# Designing a minibinder for GTP-dependent dephospho-CoA kinase

The target is GTP-dependent dephospho-CoA kinase from Thermofilum pendens. Its site combines a largely hydrophobic surface of helices and strands with loops that offer backbone hydrogen bonds. All structures and binding outcomes here are computed, not measured.

Target sequence: MSSSPAARRELSYSWGYLFFDEPPLSVEKAWRLVQSSRFGKTLILVGDVVSKSFRERGLGDFFIVDGHTRRNLKVEDLPGKAEAFTCKNRPGEISRECYELLRNLLTSAIGRGKKIVVYVEGEEDLLSLVALLYCPLNDSWVIYGNFRGYLEVIPCTSFFRSVAENLLVKHFEKD

Starting binder, 90 residues: WRIRPNGRLALLAFAALALAFAALDDEERRKTKRFLRAARREVDESGIEDETVRAVRELLDFILAAIDSPARDSPAYKAEALRRFLKILE

A model of the two together, with the target as the first chain:
Amino acid sequence: MSSSPAARRELSYSWGYLFFDEPPLSVEKAWRLVQSSRFGKTLILVGDVVSKSFRERGLGDFFIVDGHTRRNLKVEDLPGKAEAFTCKNRPGEISRECYELLRNLLTSAIGRGKKIVVYVEGEEDLLSLVALLYCPLNDSWVIYGNFRGYLEVIPCTSFFRSVAENLLVKHFEKD
Amino acid sequence: WRIRPNGRLALLAFAALALAFAALDDEERRKTKRFLRAARREVDESGIEDETVRAVRELLDFILAAIDSPARDSPAYKAEALRRFLKILE
């Protein structure tokens, strides 16, 4: 049985989606995927390149970026009354400060019509796991860039939340 | 939280699983093979020998062995890849 493009997309839905194109085509493809889903369309973006690429297309609701890139994503350049926050997160860690800030914002502030930017002093890559823990289930997507040039698009589902939870329990040390 | 020495390899396995399920054209398959081979080298160079790292190694080898085969599109292959990944999480 040969697979159709639609069948291939359906199977990919289970495990996230990878886009190898350069922006803006990768962003356009990711957005079409999000729009074709029955899930809500809130976009949680982790990383500087991803955040800039989506912002340049008017996309993105929650941005988690390196604090050194404030020139690339300034809160005042976002439409509406966007809000900005900061937290410190050393490489290889998920700090209490960033964890609690993200938990509060993702459970209490996201989806209220205002864009949110979190400027991370340090490294933001592991914070994608925190995003999966607290993202609005079935209403949002966690999107991040891979250092090998992939764009990863993960639907916020209970399965991926469980994966993130198990990764934290099994492969991190809690201080 | 601070990530354990084997935790980065577990995250690598998570990314690898997403790639194992992806529909890939020829260019994407070449890039995926390059990623998986780099990940496999990182496992070998880690110097870590525990159950997690062995499971990561086995999953990467499983995905690489089938990357150029139509067998990777089968439900049976994908179920086995998932089973191998879940061992990394307990």

Each variant makes replacements in the baseline, the best binder so far, and is compared with it.

## 1. L11W

In helix 1, binder L11 rests against target L129 and L167. Would L11W likely compromise the binder's hold?

Prediction: Yes, severely. Tryptophan keeps both partners and adds target S128, but its rigid rings may be too bulky here. The baseline keeps leucine.

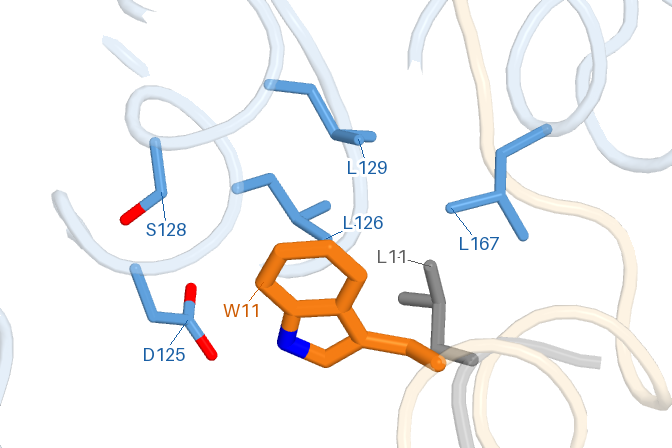
L11W, with the old side chain gray, the new one orange, and target residues including S128, L129 and L167 blue. Here and below, any dashes link polar atoms that lie close in one sampled model; the text counts only contacts that most of the models share.

## 2. K31L+I88L+E90W

Binder K31 touches target F20, I88's backbone hydrogen-bonds to target H171, and E90 grazes target K170. Where does K31L+I88L+E90W land relative to the baseline?

Prediction: Below it, so it is dropped. The first two contacts persist, and W90's backbone bonds to target K170. These contacts do not explain the decline.

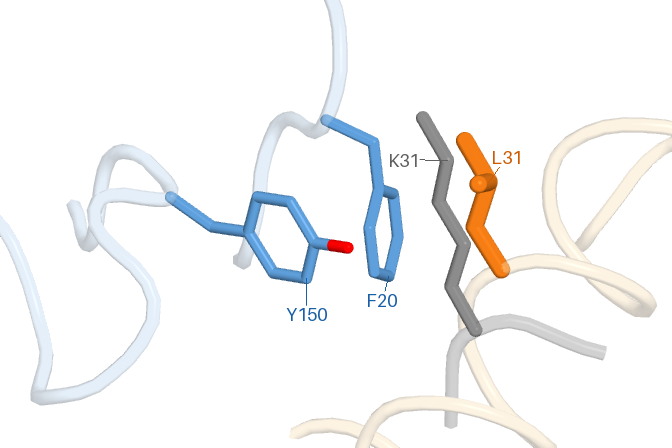
K31L beside target F20 and Y150.

## 3. W1M

Binder W1 lies against target I94, Y99, L168 and F172 through K174. Which direction does affinity move with W1M?

Prediction: Upward, making this the baseline. Methionine keeps the backbone bond to target I94, while its packing narrows to L168 and F172. A slim, flexible side chain may fit this hydrophobic spot more comfortably.

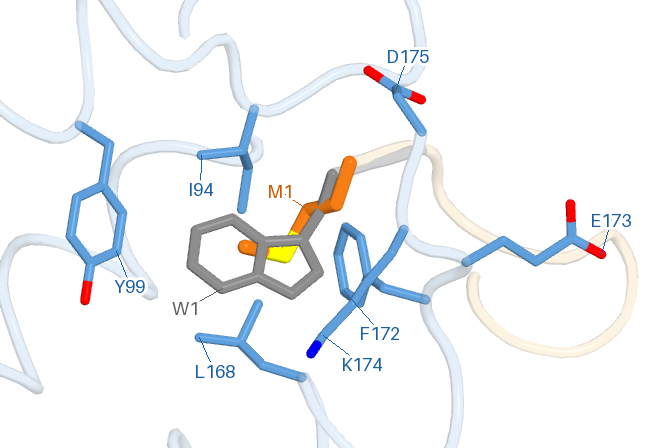
W1M among target I94, Y99, L168 and F172.

## 4. I3L+R4G+L82V

Binder I3 contacts target G92, L126 and F172; R4 lines target H171 through E173; L82 meets target W15 and F159. Should I3L+R4G+L82V be avoided?

Prediction: Yes, binding drops sharply. The backbone bonds survive, but L3 packs only against target F172, G4 loses arginine's packing, and V82 trades target F159 for target L11. Thinner packing and glycine's flexibility could both contribute.

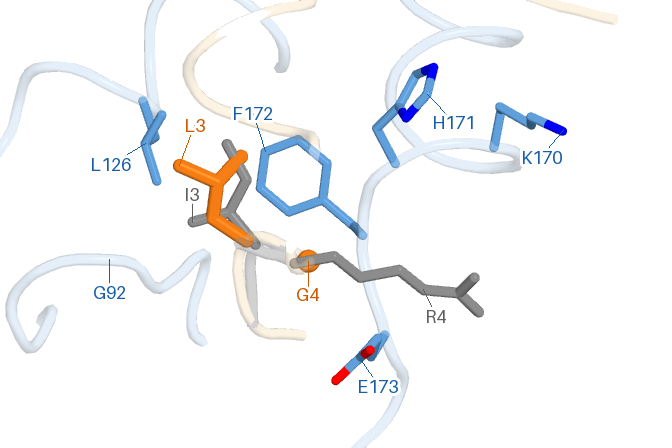
I3L+R4G near target G92, L126, H171 and F172.

## 5. R4T+L17F+A18I

Binder R4 pairs backbones with target H171, L17 has no stable partner, and A18 touches target Y17. Would R4T+L17F+A18I likely compromise the hold?

Prediction: Unlikely; it probably tightens, and all three are carried forward. T4 adds a hydrogen bond to target H171's backbone, F17 reaches target W15 and F159, and I18 covers target G16, Y17, L18 and I154. The extra bond and fuller hydrophobic cover may both help, though neither is tested alone.

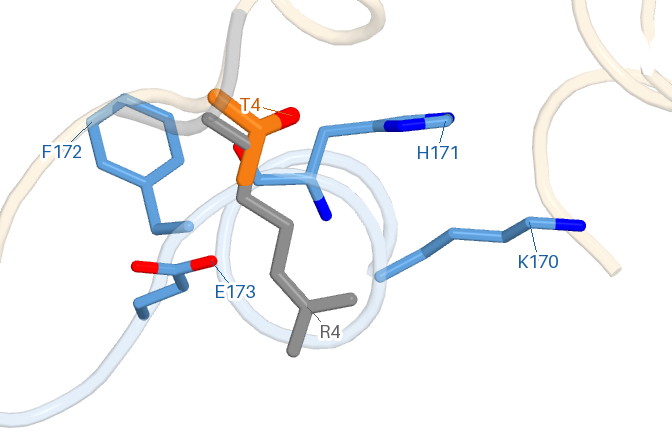
R4T alongside target H171, F172 and E173.

## 6. F14L+A22Q+A23P

Binder F14 sits against target I154, F160 and V163, while loop residues A22 and A23 contact target Y17. Where does F14L+A22Q+A23P land?

Prediction: Slightly above the baseline, which it replaces. L14 makes only glancing contact, Q22 hydrogen-bonds to target L18's backbone, and P23 leans on target Y17. A better-anchored, stiffer loop may account for the gain.

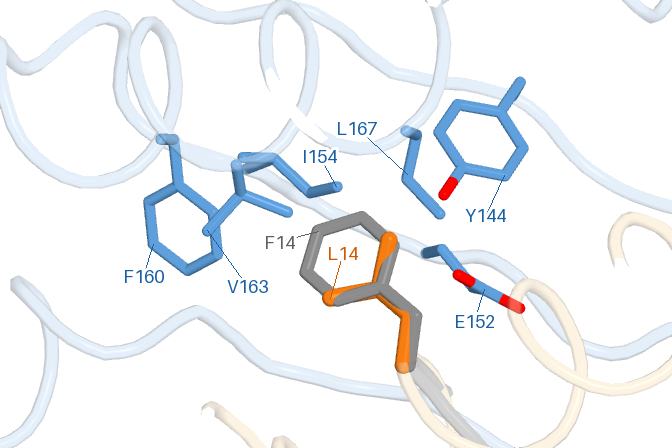
F14L facing target I154, F160 and V163.

## 7. N6E

Binder N6, early in helix 1, just brushes target H171. Which way does affinity move with N6E?

Prediction: Essentially nowhere, so N6 stays. Glutamate is equally peripheral, which probably leaves its charge little to do.

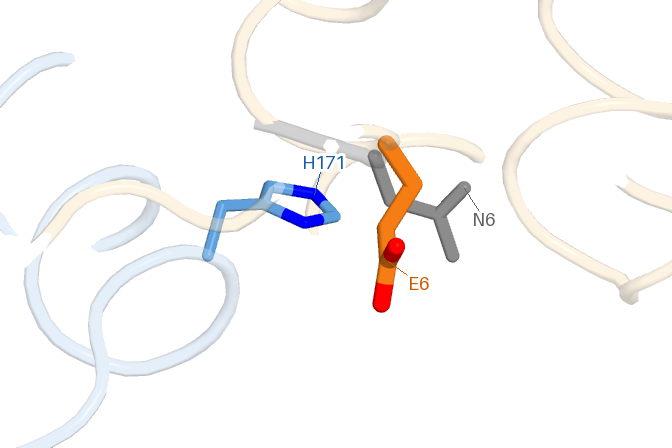
N6E near target H171.

## 8. I88H

In helix 4, binder I88 hydrogen-bonds through its backbone to target H171. Should I88H be avoided?

Prediction: Not necessarily; it is about neutral, and the baseline stands. Histidine makes the same bond, which presumably depends little on the side chain.

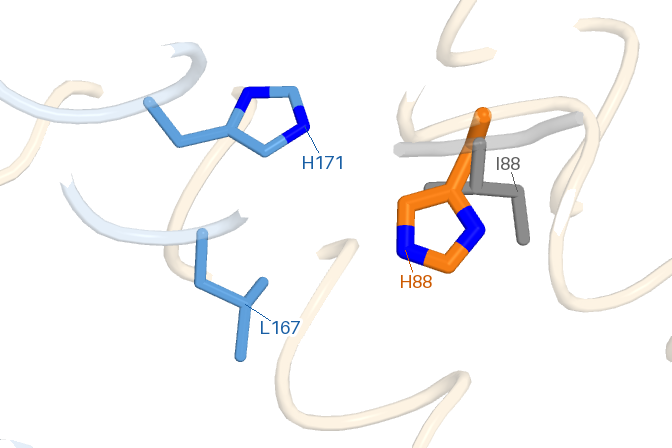
I88H beside target L167 and H171.

## 9. R2Y+L19F+L89F

Binder R2 forms a salt bridge with target E93, L19 touches target L18 and F20, and L89 meets target V163, N166 and L167. Would R2Y+L19F+L89F likely loosen the hold?

Prediction: Unlikely; it probably stays the same, and the baseline is retained. Y2 lies against target G92, E93 and D175, F19 keeps leucine's partners, and F89 shifts toward target K170 and H171. New packing may offset the lost salt bridge.

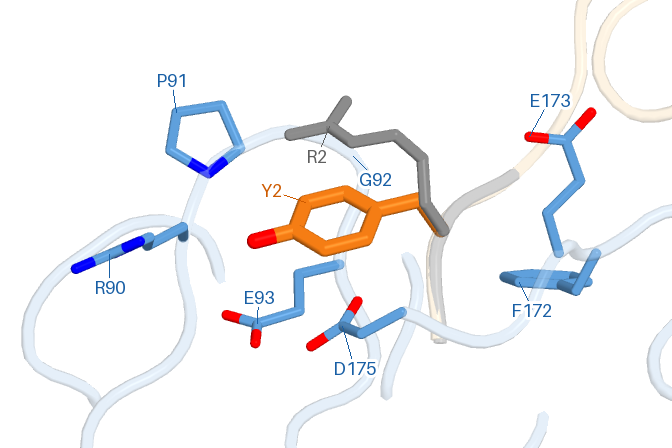
R2Y near target G92, E93, E173 and D175.

## 10. M1W+I3L+T32A

Binder M1 and I3 share target F172, and T32 skims target F20. Where does M1W+I3L+T32A fall relative to the baseline?

Prediction: Slightly below, so it is set aside. W1 adds target K174, while L3 and A32 preserve the earlier contacts. The direction agrees with variant 3's preference for methionine, but tryptophan cannot be singled out here.

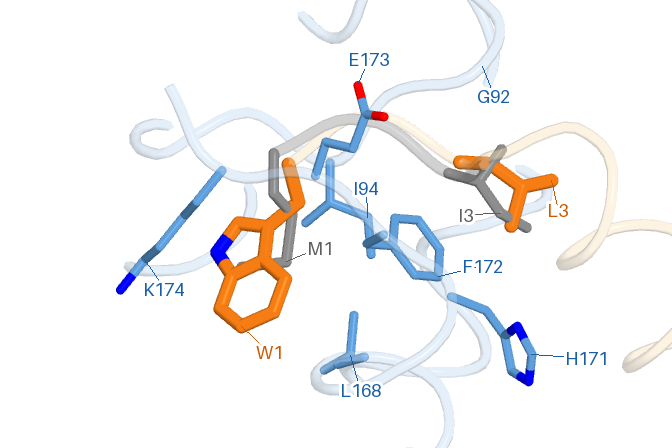
M1W+I3L with target G92, I94, L168 and F172.

## 11. L14F+K87R+E90N

Binder L14 grazes target Y144, F160 and V163. K87 brushes target K170, to which binder E90's backbone bonds. Which direction does affinity take with L14F+K87R+E90N?

Prediction: It stays about level, and the baseline is unchanged. F14 sits closer against target F160 and V163, while R87 and N90 behave like their predecessors. Position 14 seems to accept either hydrophobic residue.

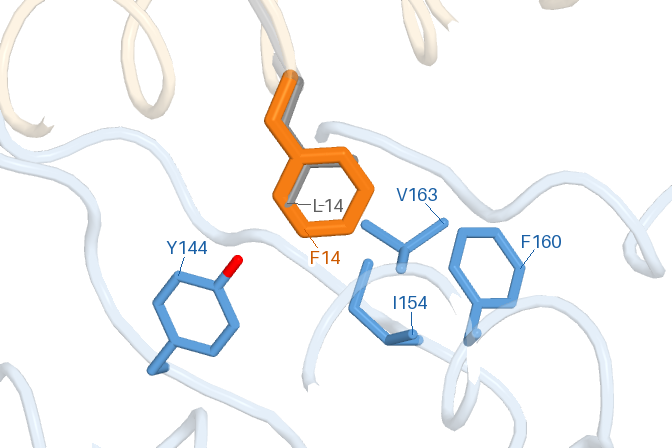
L14F facing target Y144, F160 and V163.

## 12. I3L+Q22G+D26E

Binder I3 touches target G92, L126 and F172, Q22 bonds to target L18, and D26 has no lasting contact. Should I3L+Q22G+D26E be avoided?

Prediction: Yes, binding drops. L3 loses packing against target G92, G22 gives up the hydrogen bond, and E26 remains unengaged. Either loss could matter, as could a floppier loop.

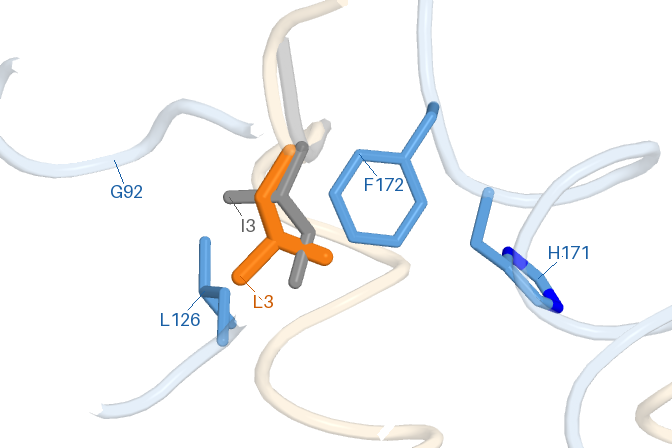
I3L among target G92, L126 and F172.

## 13. R2F+T4S+E28V

Binder R2 pairs with target E93, T4 bonds to target H171, and E28 touches target F20. Would R2F+T4S+E28V likely weaken the hold?

Prediction: Unlikely; it stays much the same, so the baseline remains. F2 exchanges the salt bridge for packing against target R90, G92, E93 and D175, and V28 still meets target F20. S4 loses packing but keeps threonine's hydrogen bonds, suggesting that the hydroxyl is the useful feature.

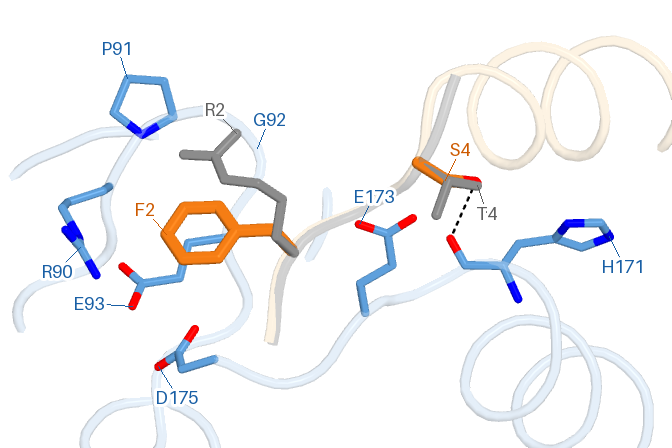
R2F+T4S near target E93, H171, E173 and D175.

## 14. I18Y+Q22Y+T52S

Binder I18 covers target G16, Y17 and I154, Q22 bonds to target L18, and T52 touches target H171. Where does I18Y+Q22Y+T52S land?

Prediction: Below the baseline, and it is discarded. Y18 also reaches target E152 and F160, Y22 loses the hydrogen bond, and S52 makes only faint contact. Crowding at position 18 or the missing bond may be responsible.

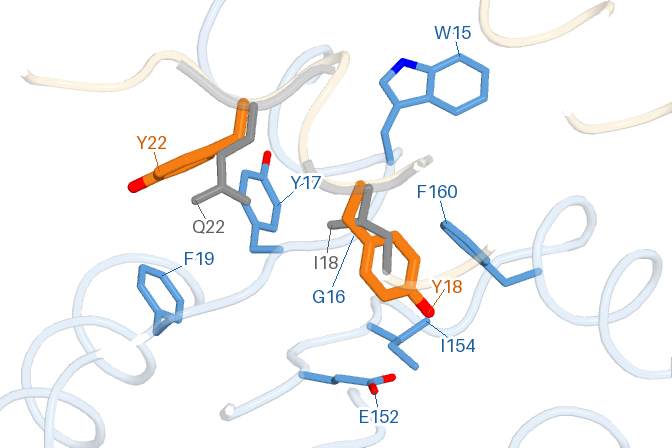
I18Y+Q22Y against target Y17, F19, E152 and I154.

## 15. G7N+I18V+K31A

Binder G7 grazes target H171, I18 reaches target I154, and K31 rests on target F20. Which way does affinity go with G7N+I18V+K31A?

Prediction: Downward, leaving the baseline in place. N7 hydrogen-bonds to target H171, while binder T4 loses its side-chain bond there. V18 falls short of target I154, and A31 still meets F20. Competition for the histidine or the shorter valine could explain the decline.

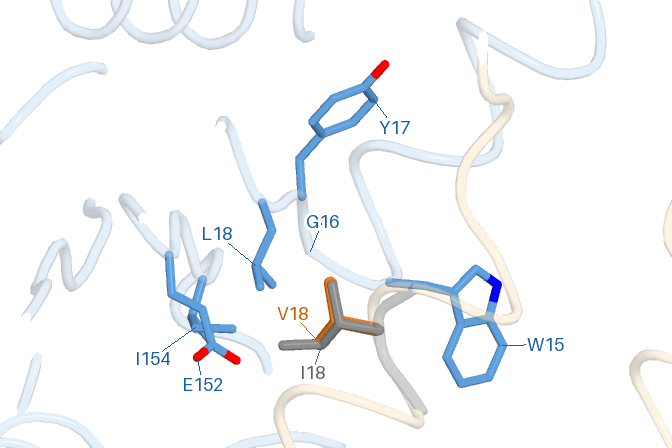
I18V beside target G16, Y17, L18 and I154.

## Which design ranks highest?

Variant 6 does. It carries W1M+R4T+F14L+L17F+A18I+A22Q+A23P and is predicted to bind far better than the start, with a confidently modelled interface.

Final sequence: MRITPNGRLALLALAAFILAFQPLDDEERRKTKRFLRAARREVDESGIEDETVRAVRELLDFILAAIDSPARDSPAYKAEALRRFLKILE

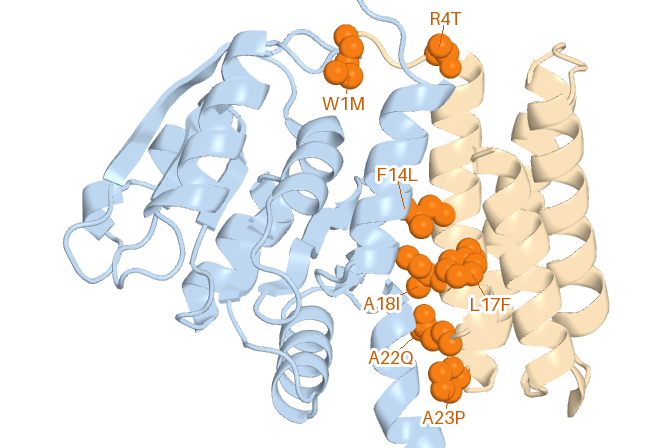
The final complex, with the target pale blue, the binder pale orange, and side chains that differ from the start as orange spheres.

## What does this target want from a binder?

The predictions favor an opening binder segment that pairs backbones with target G92, I94, H171 and E173. They prefer methionine to tryptophan at position 1 and appear to suit isoleucine at 3 and a small hydroxyl residue at 4.

Along helix 1, they favor hydrophobic side chains of fitting size: L11 against target L129, F17 against target W15 and F159, and I18 against target Y17 and I154. In the following loop, Q22 supplies a hydrogen bond to target L18's backbone. Of these preferences, only those at 1 and 11 rest on single replacements. Binder positions 2, 6, 14 and 88 appear more tolerant.

The predictions argue most clearly against tryptophan at 11. Variants with leucine at 3, glycine at 4, tyrosine or valine at 18, glycine or tyrosine at 22, or a replaced K31 also fall behind, though always alongside other changes. Fit and well-placed hydrogen bonds seem to matter more than simply touching more of the target.